# Side-chain replacements in a minibinder against a bacterial GFA family protein

The target was a bacterial protein of the GFA family, possibly a single domain of it.

Target sequence: MMTGGCLCGAVRYEVAADPVYTGHCHCRSCQRSSGAGHSTYVGVPRDAMTVHGEARAYAHTGGSGLQALRHFCPACGSQLFGTAEMDPEMATLYAGSLDDPSVIRPDAAINIRSRQPWDHIAGGLPEFEGMPPGAGGA

Starting minibinder: NHFEFASIEAMLAFAQRTLRTDKSLSPSLRAWLERIIAALESFLASDDADDEEAAEDFYEEMLQYLFEFVMRRKKANQ

In silico complex, binder last:
Amino acid sequence: MMTGGCLCGAVRYEVAADPVYTGHCHCRSCQRSSGAGHSTYVGVPRDAMTVHGEARAYAHTGGSGLQALRHFCPACGSQLFGTAEMDPEMATLYAGSLDDPSVIRPDAAINIRSRQPWDHIAGGLPEFEGMPPGAGGA
Amino acid sequence: NHFEFASIEAMLAFAQRTLRTDKSLSPSLRAWLERIIAALESFLASDDADDEEAAEDFYEEMLQYLFEFVMRRKKANQ
Repeated sequence: MMTGGCLCGAVRYEVAADPVYTGHCHCRSCQRSSGAGHSTYVGVPRDAMTVHGEARAYAHTGGSGLQALRHFCPACGSQLFGTAEMDPEMATLYAGSLDDPSVIRPDAAINIRSRQPWDHIAGGLPEFEGMPPGAGGA
Repeated sequence: NHFEFASIEAMLAFAQRTLRTDKSLSPSLRAWLERIIAALESFLASDDADDEEAAEDFYEEMLQYLFEFVMRRKKANQ
């Protein structure tokens, strides 16, 4: 059971499932939305997630034409989790909103071509096995 | 090693080949991959495909969805 919430405590969540995936995303959208050099996120089944309190959502339509929502606490501004029409079965927790973020084991960093020169992740990340056939030039 | 594609077109080729060749995809993973393919095709046909900034933003968006698809498929095959 993972638990988390906003800085002020008005919005909290519980997740009765283990992470499906964990990553660092360095894309410009993640930088702007987080105010940091990257976002660290944890993918979980949406149906395992229960939210208490009143989160507000900011809706964004990307180049896919599909909507993505960023859920945040309207009282303190903390970003909590994301949902998207592209992947309706999943939610992405922002790792900093977890009560115990130290349990997170990132699988990869992505969009590293957009990484800012001042944003250095200490240590090596696990080697990404299972690169899709043809991903690098099929 | 890292997770990336050479281009948006390479993403589409990967997704189309996966849909054709991976007979083990669950219905939900297949539907997700079909949504990915539809988004890639629609963008490449649009005027935005010629806009460098729009193309970069779209690449970043779709790389995340493709990473998540690959990770969910990997977990489903275990």

The 78-residue helical binder laid its third helix across the target, from Cys27 and Asn111 at one end to Val20 and Tyr21 at the other. Its second helix met the target loops around Ser64 and Met86, and its N-terminus lay near target Ile112. Every structure described here, and every gain, loss or tie, was computed rather than measured.

1. The first candidate was Q64K, in the third helix, where binder Gln64 rested against target Tyr41 and Ile110. The predicted result was a gain in affinity, and Q64K entered the running best. Lysine kept both neighbors. Its long aliphatic stem may suit these hydrophobic side chains, but no new contact accounted for the gain.

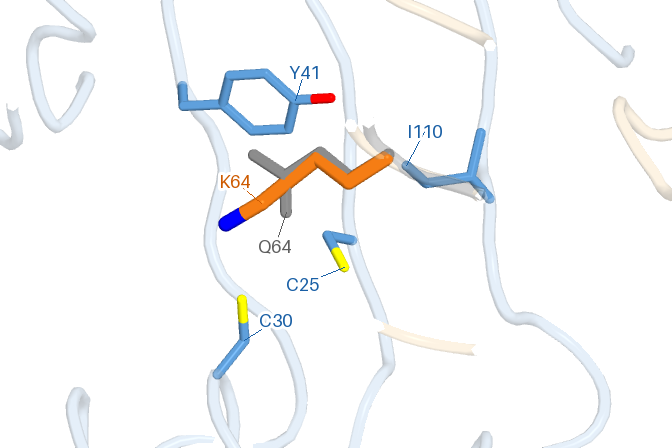
Q64K beside target Tyr41 and Ile110, with the old side chain in gray, the new in orange and target residues in blue. The close-ups each come from a single predicted structure, whose polar contacts are dashed; some don't hold up in repeat predictions, and the text doesn't count them.

2. E60L replaced a third-helix glutamate that touched target Cys27 and hydrogen-bonded to Ser114, Asn111 and the Arg28 backbone. With this replacement, the complex was expected to be far less stable. Leucine only grazed Cys27 and Asn111, and the hydrogen bonds vanished, suggesting that this polar site was poorly served by a hydrocarbon.

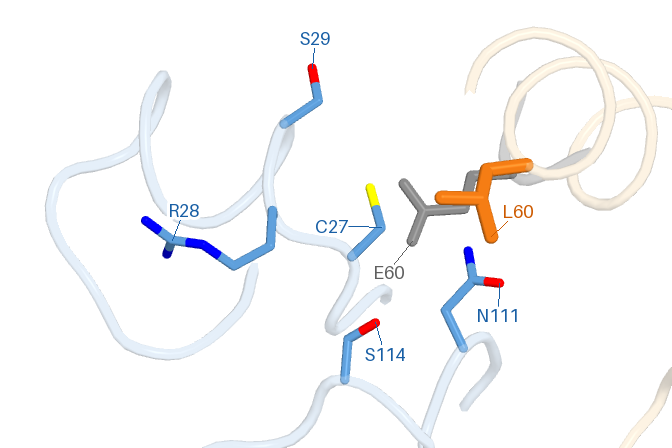
E60L with target Cys27, Arg28, Asn111 and Ser114.

3. Y59Q altered the preceding residue, whose ring lay against target Arg113. The model indicated a weaker interface. Glutamine scarcely reached Arg113, the binder shifted, and binder Glu56 lost its salt bridge to that arginine. The broad aromatic face had probably helped hold the arginine in place.

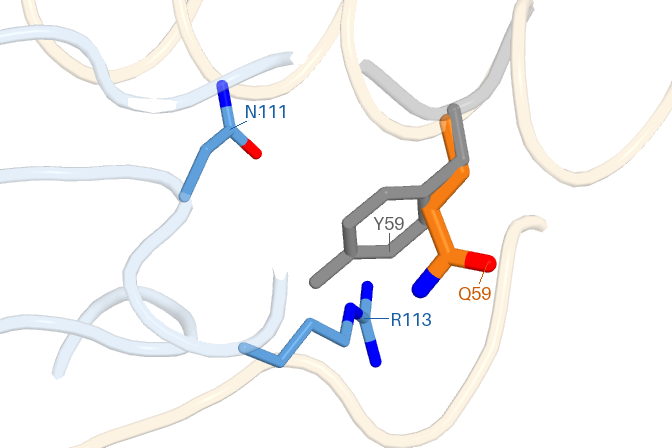
Y59Q with target Asn111 and Arg113.

4. Y59Q+M71P combined that replacement with one at binder Met71, which touched target Tyr21 and Asp107. Predicted affinity fell sharply, and no reliable binding arrangement emerged. Since Y59Q alone had cost less, proline probably added to the damage: it lacks the amide hydrogen needed to continue the third helix.

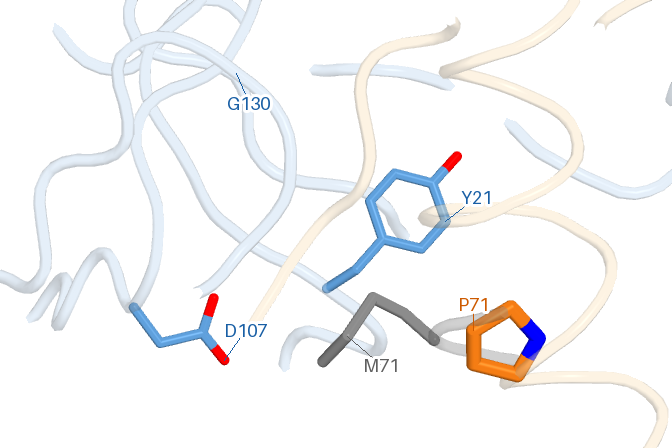
M71P with target Tyr21 and Asp107.

5. M62W+E68F changed two third-helix residues, Met62 against target Met86 and Glu68 against target Tyr21 and Tyr41. The modelled complex was less stable. Tryptophan added contacts with target Ser64 and Leu66, while phenylalanine exchanged Tyr41 for Thr92, and binder Arg72 lost its salt bridge to target Glu89. The rings may have crowded the interface, though neither could be blamed individually.

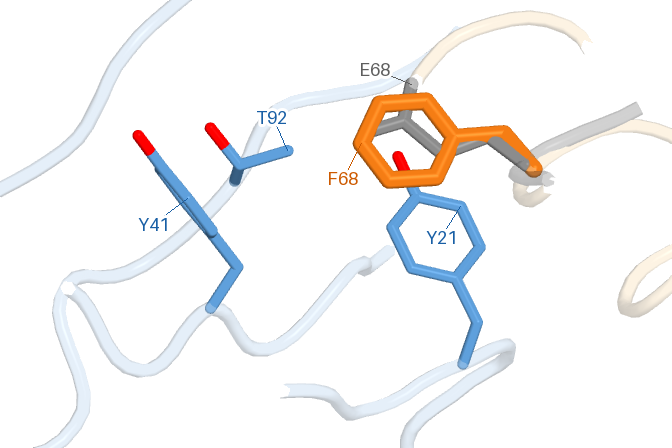
E68F with target Tyr21, Tyr41 and Thr92.

6. K74P replaced a lysine late in the third helix that had no persistent target contact. In the model, the interface weakened. Proline made no steady contact either, but neighboring Lys75 lost its hold on target Val20, plausibly because the end of the helix was distorted.

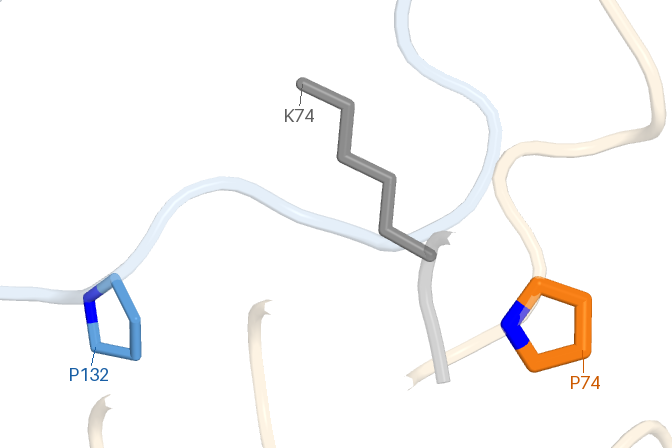
K74P with target Pro132.

7. L63N concerned a third-helix leucine lying against target Asn111. Predicted affinity rose, and the running best now carried Q64K+L63N. The new asparagine hydrogen-bonded to Asn111, apparently a better match for that amide than leucine. Binder Glu68 also gained a hydrogen bond to target Tyr41, and binder Phe67 reached Tyr21.

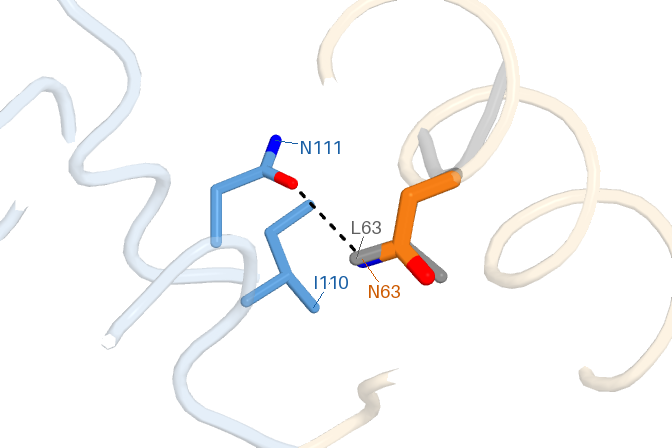
L63N with target Ile110 and Asn111.

8. E60D shortened the binder glutamate that bonded to target Arg28, Asn111 and Ser114. The complex was expected to be about as stable as before, and the running best stood. Aspartate lost the bonds to Arg28 and Ser114 but formed a salt bridge with Arg113, which probably compensated.

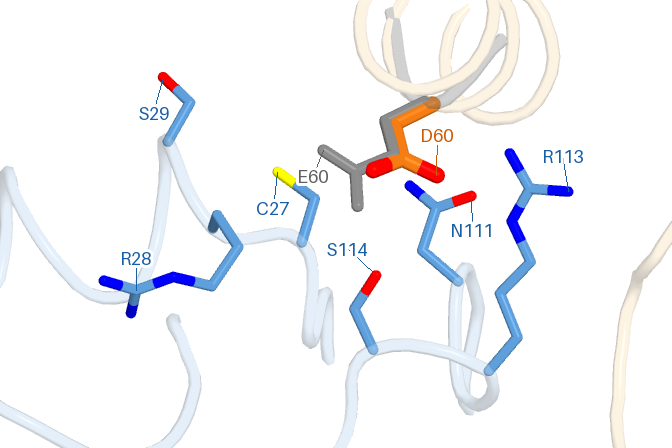
E60D with target Arg28, Asn111, Arg113 and Ser114.

9. F14T removed a first-helix ring that touched target Pro133. The model left the strength of the interface essentially intact, and the replacement was not kept. Threonine made no lasting contact, implying that this peripheral packing contributed little.

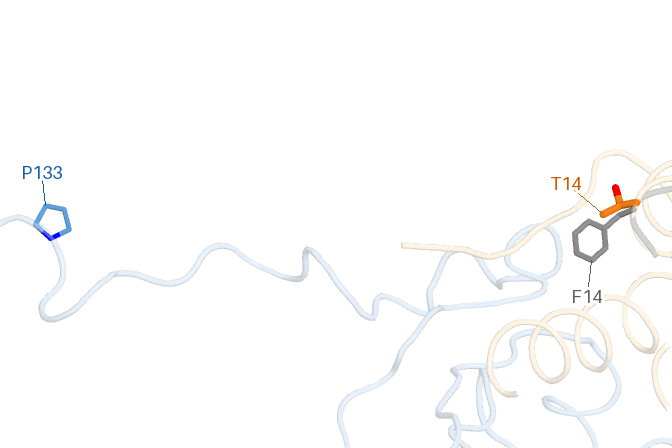
F14T with target Pro133.

10. E4Q neutralized a glutamate in the binder's N-terminal loop that hydrogen-bonded to the backbones of target Asn111 and Ile112. Predicted affinity stayed level, so Glu4 remained. Glutamine preserved both bonds, touched Arg113 and added a main-chain bond to Ala135. The charge therefore seemed dispensable.

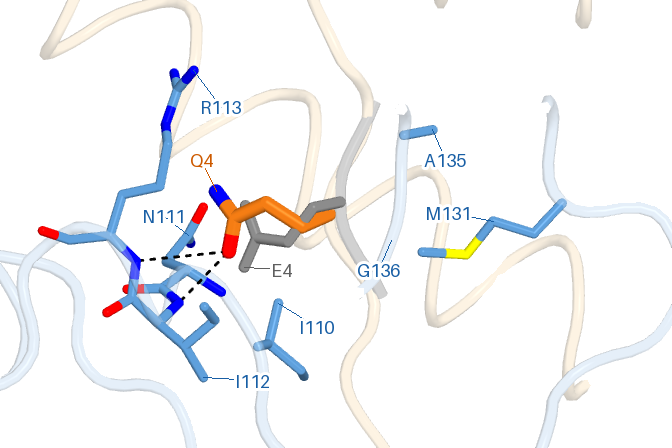
E4Q with target Asn111, Ile112, Arg113 and Ala135.

11. E60W put a large ring in place of the glutamate beside target Cys27, Arg28, Asn111 and Ser114. A less stable complex was predicted. Tryptophan touched all four and still hydrogen-bonded to Ser114, but the bond to the Arg28 backbone disappeared. Binder Glu4 also took over from Glu56 in pairing with target Arg113. Broader packing apparently could not substitute for a carboxylate.

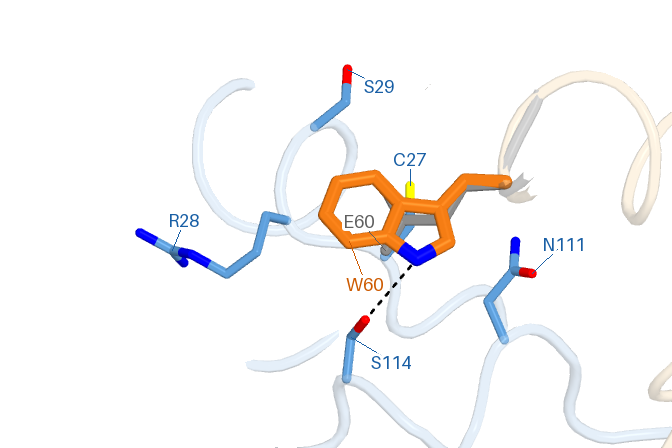
E60W with target Cys27, Arg28, Asn111 and Ser114.

12. K75W replaced the lysine near the binder's C-terminus that leaned on target Val20. The modelled interface was about as strong as before, and Lys75 was retained. Tryptophan touched the same valine and found no further partner, so its extra surface probably went unused.

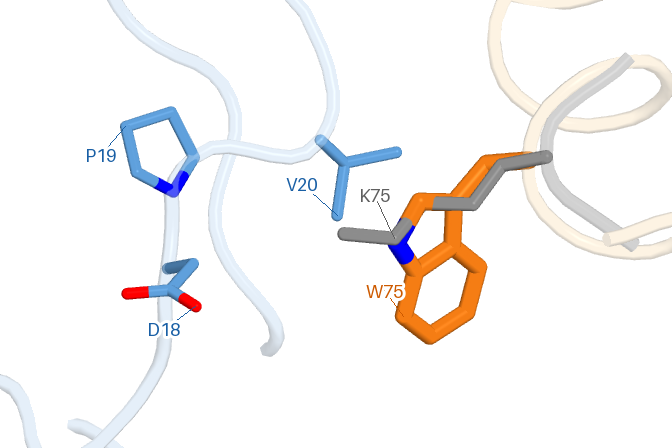
K75W with target Pro19 and Val20.

13. E60R reversed the charge of the binder residue bonded to target Arg28, Asn111 and Ser114. The prediction was a loss of affinity. Arginine kept the contacts with Cys27 and Asn111 but lost the bonds to Arg28 and Ser114. With target Arg28 and Arg113 nearby, the site likely preferred a negative charge, consistent with aspartate being the only tolerated replacement.

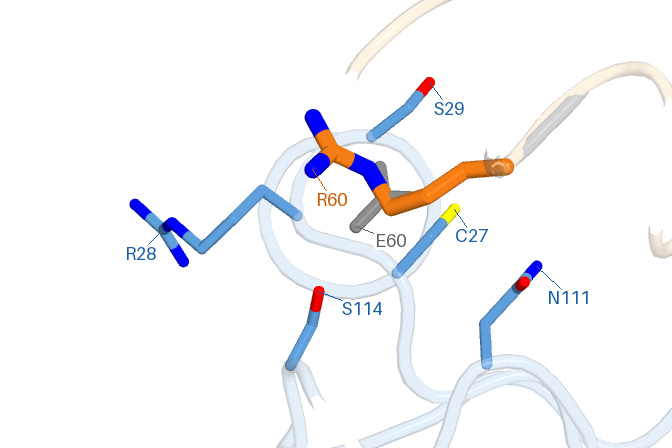
E60R with target Cys27, Arg28, Asn111 and Ser114.

14. Y65I replaced a third-helix tyrosine resting on target Ala84 and Met86. The computed stability of the complex hardly changed, and Tyr65 stayed. Isoleucine gave up Ala84 but kept Met86, while binder Lys64 reached target Cys25. A smaller hydrophobic group seemed sufficient here.

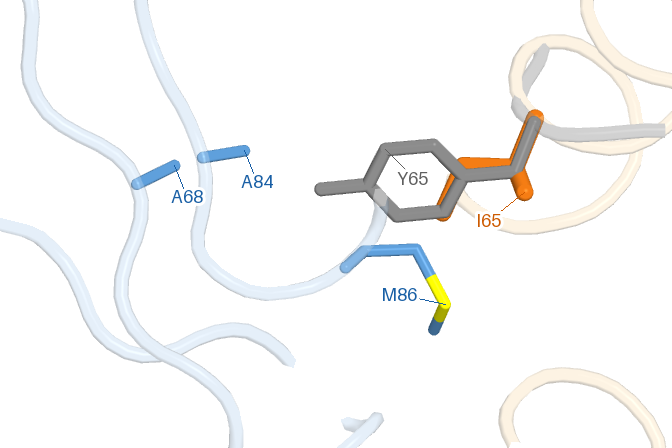
Y65I with target Ala84 and Met86.

15. S24T+W32M changed a loop serine with no steady target contact and a second-helix tryptophan that touched target Met86 and Asp87 and hydrogen-bonded to the Met86 backbone. The model showed a much stronger interface, and both replacements joined the running best. Thr24 remained out of steady contact, and Met32 touched only Asp87. However, binder Ser28 gained a hydrogen bond to target Glu89, and binder Arg35 reached target Leu66. The slimmer methionine may have let the helix settle differently, but the two replacements were not tested separately.

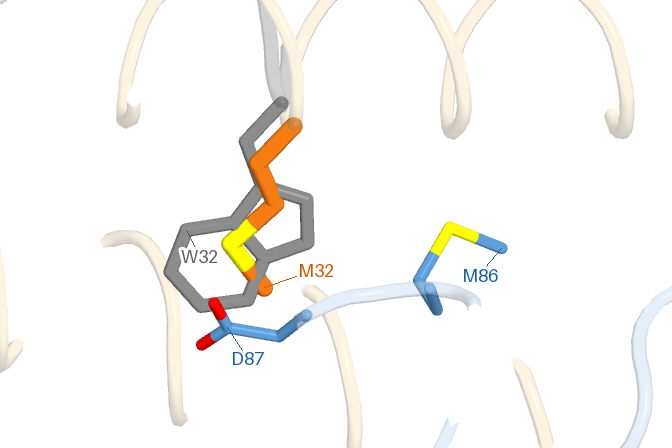
W32M with target Met86 and Asp87.

16. S28N replaced the second-helix serine that hydrogen-bonded to target Glu89. Predicted affinity was about equal, and Ser28 was kept. Asparagine preserved the bond and added some packing against Glu89, suggesting that either small donor would serve.

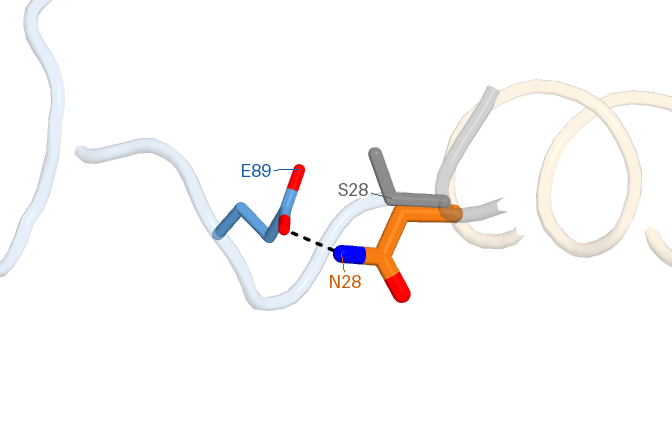
S28N with target Glu89.

The best design overall was candidate 15, carrying S24T+W32M+L63N+Q64K. Its interface was modelled with confidence, and its predicted binding was far better than that of the starting design.

Final minibinder: NHFEFASIEAMLAFAQRTLRTDKTLSPSLRAMLERIIAALESFLASDDADDEEAAEDFYEEMNKYLFEFVMRRKKANQ

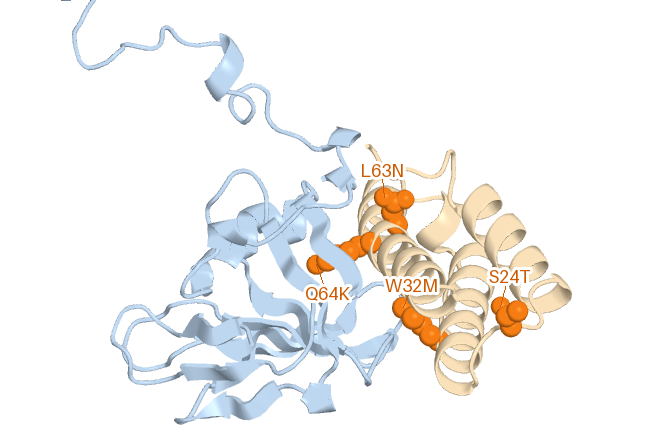
The final complex, with the target in pale blue, the binder in pale orange and side chains that differ from the start as orange spheres.

For this target, the predictions favored an unbroken third helix carrying most of the interface. They favored an acidic residue at binder position 60, near target Arg28 and Ser114; tyrosine at 59, against Arg113; asparagine at 63, bonded to Asn111; and lysine at 64, across Tyr41 and Ile110. Binder Glu61, Phe67 and Arg72 also made extensive contacts, but were never varied.

Around the target's Met86 loop, the predictions favored methionine at binder position 32, at least together with Thr24, and accepted either serine or asparagine at 28. Positions 4, 14, 65 and 75 each tolerated the replacement tried. The changes to avoid, on these predictions, were hydrophobic or positive side chains at 60, glutamine at 59, paired aromatic rings at 62 and 68, and proline in the third helix, even where it replaced a residue that made no steady contact with the target.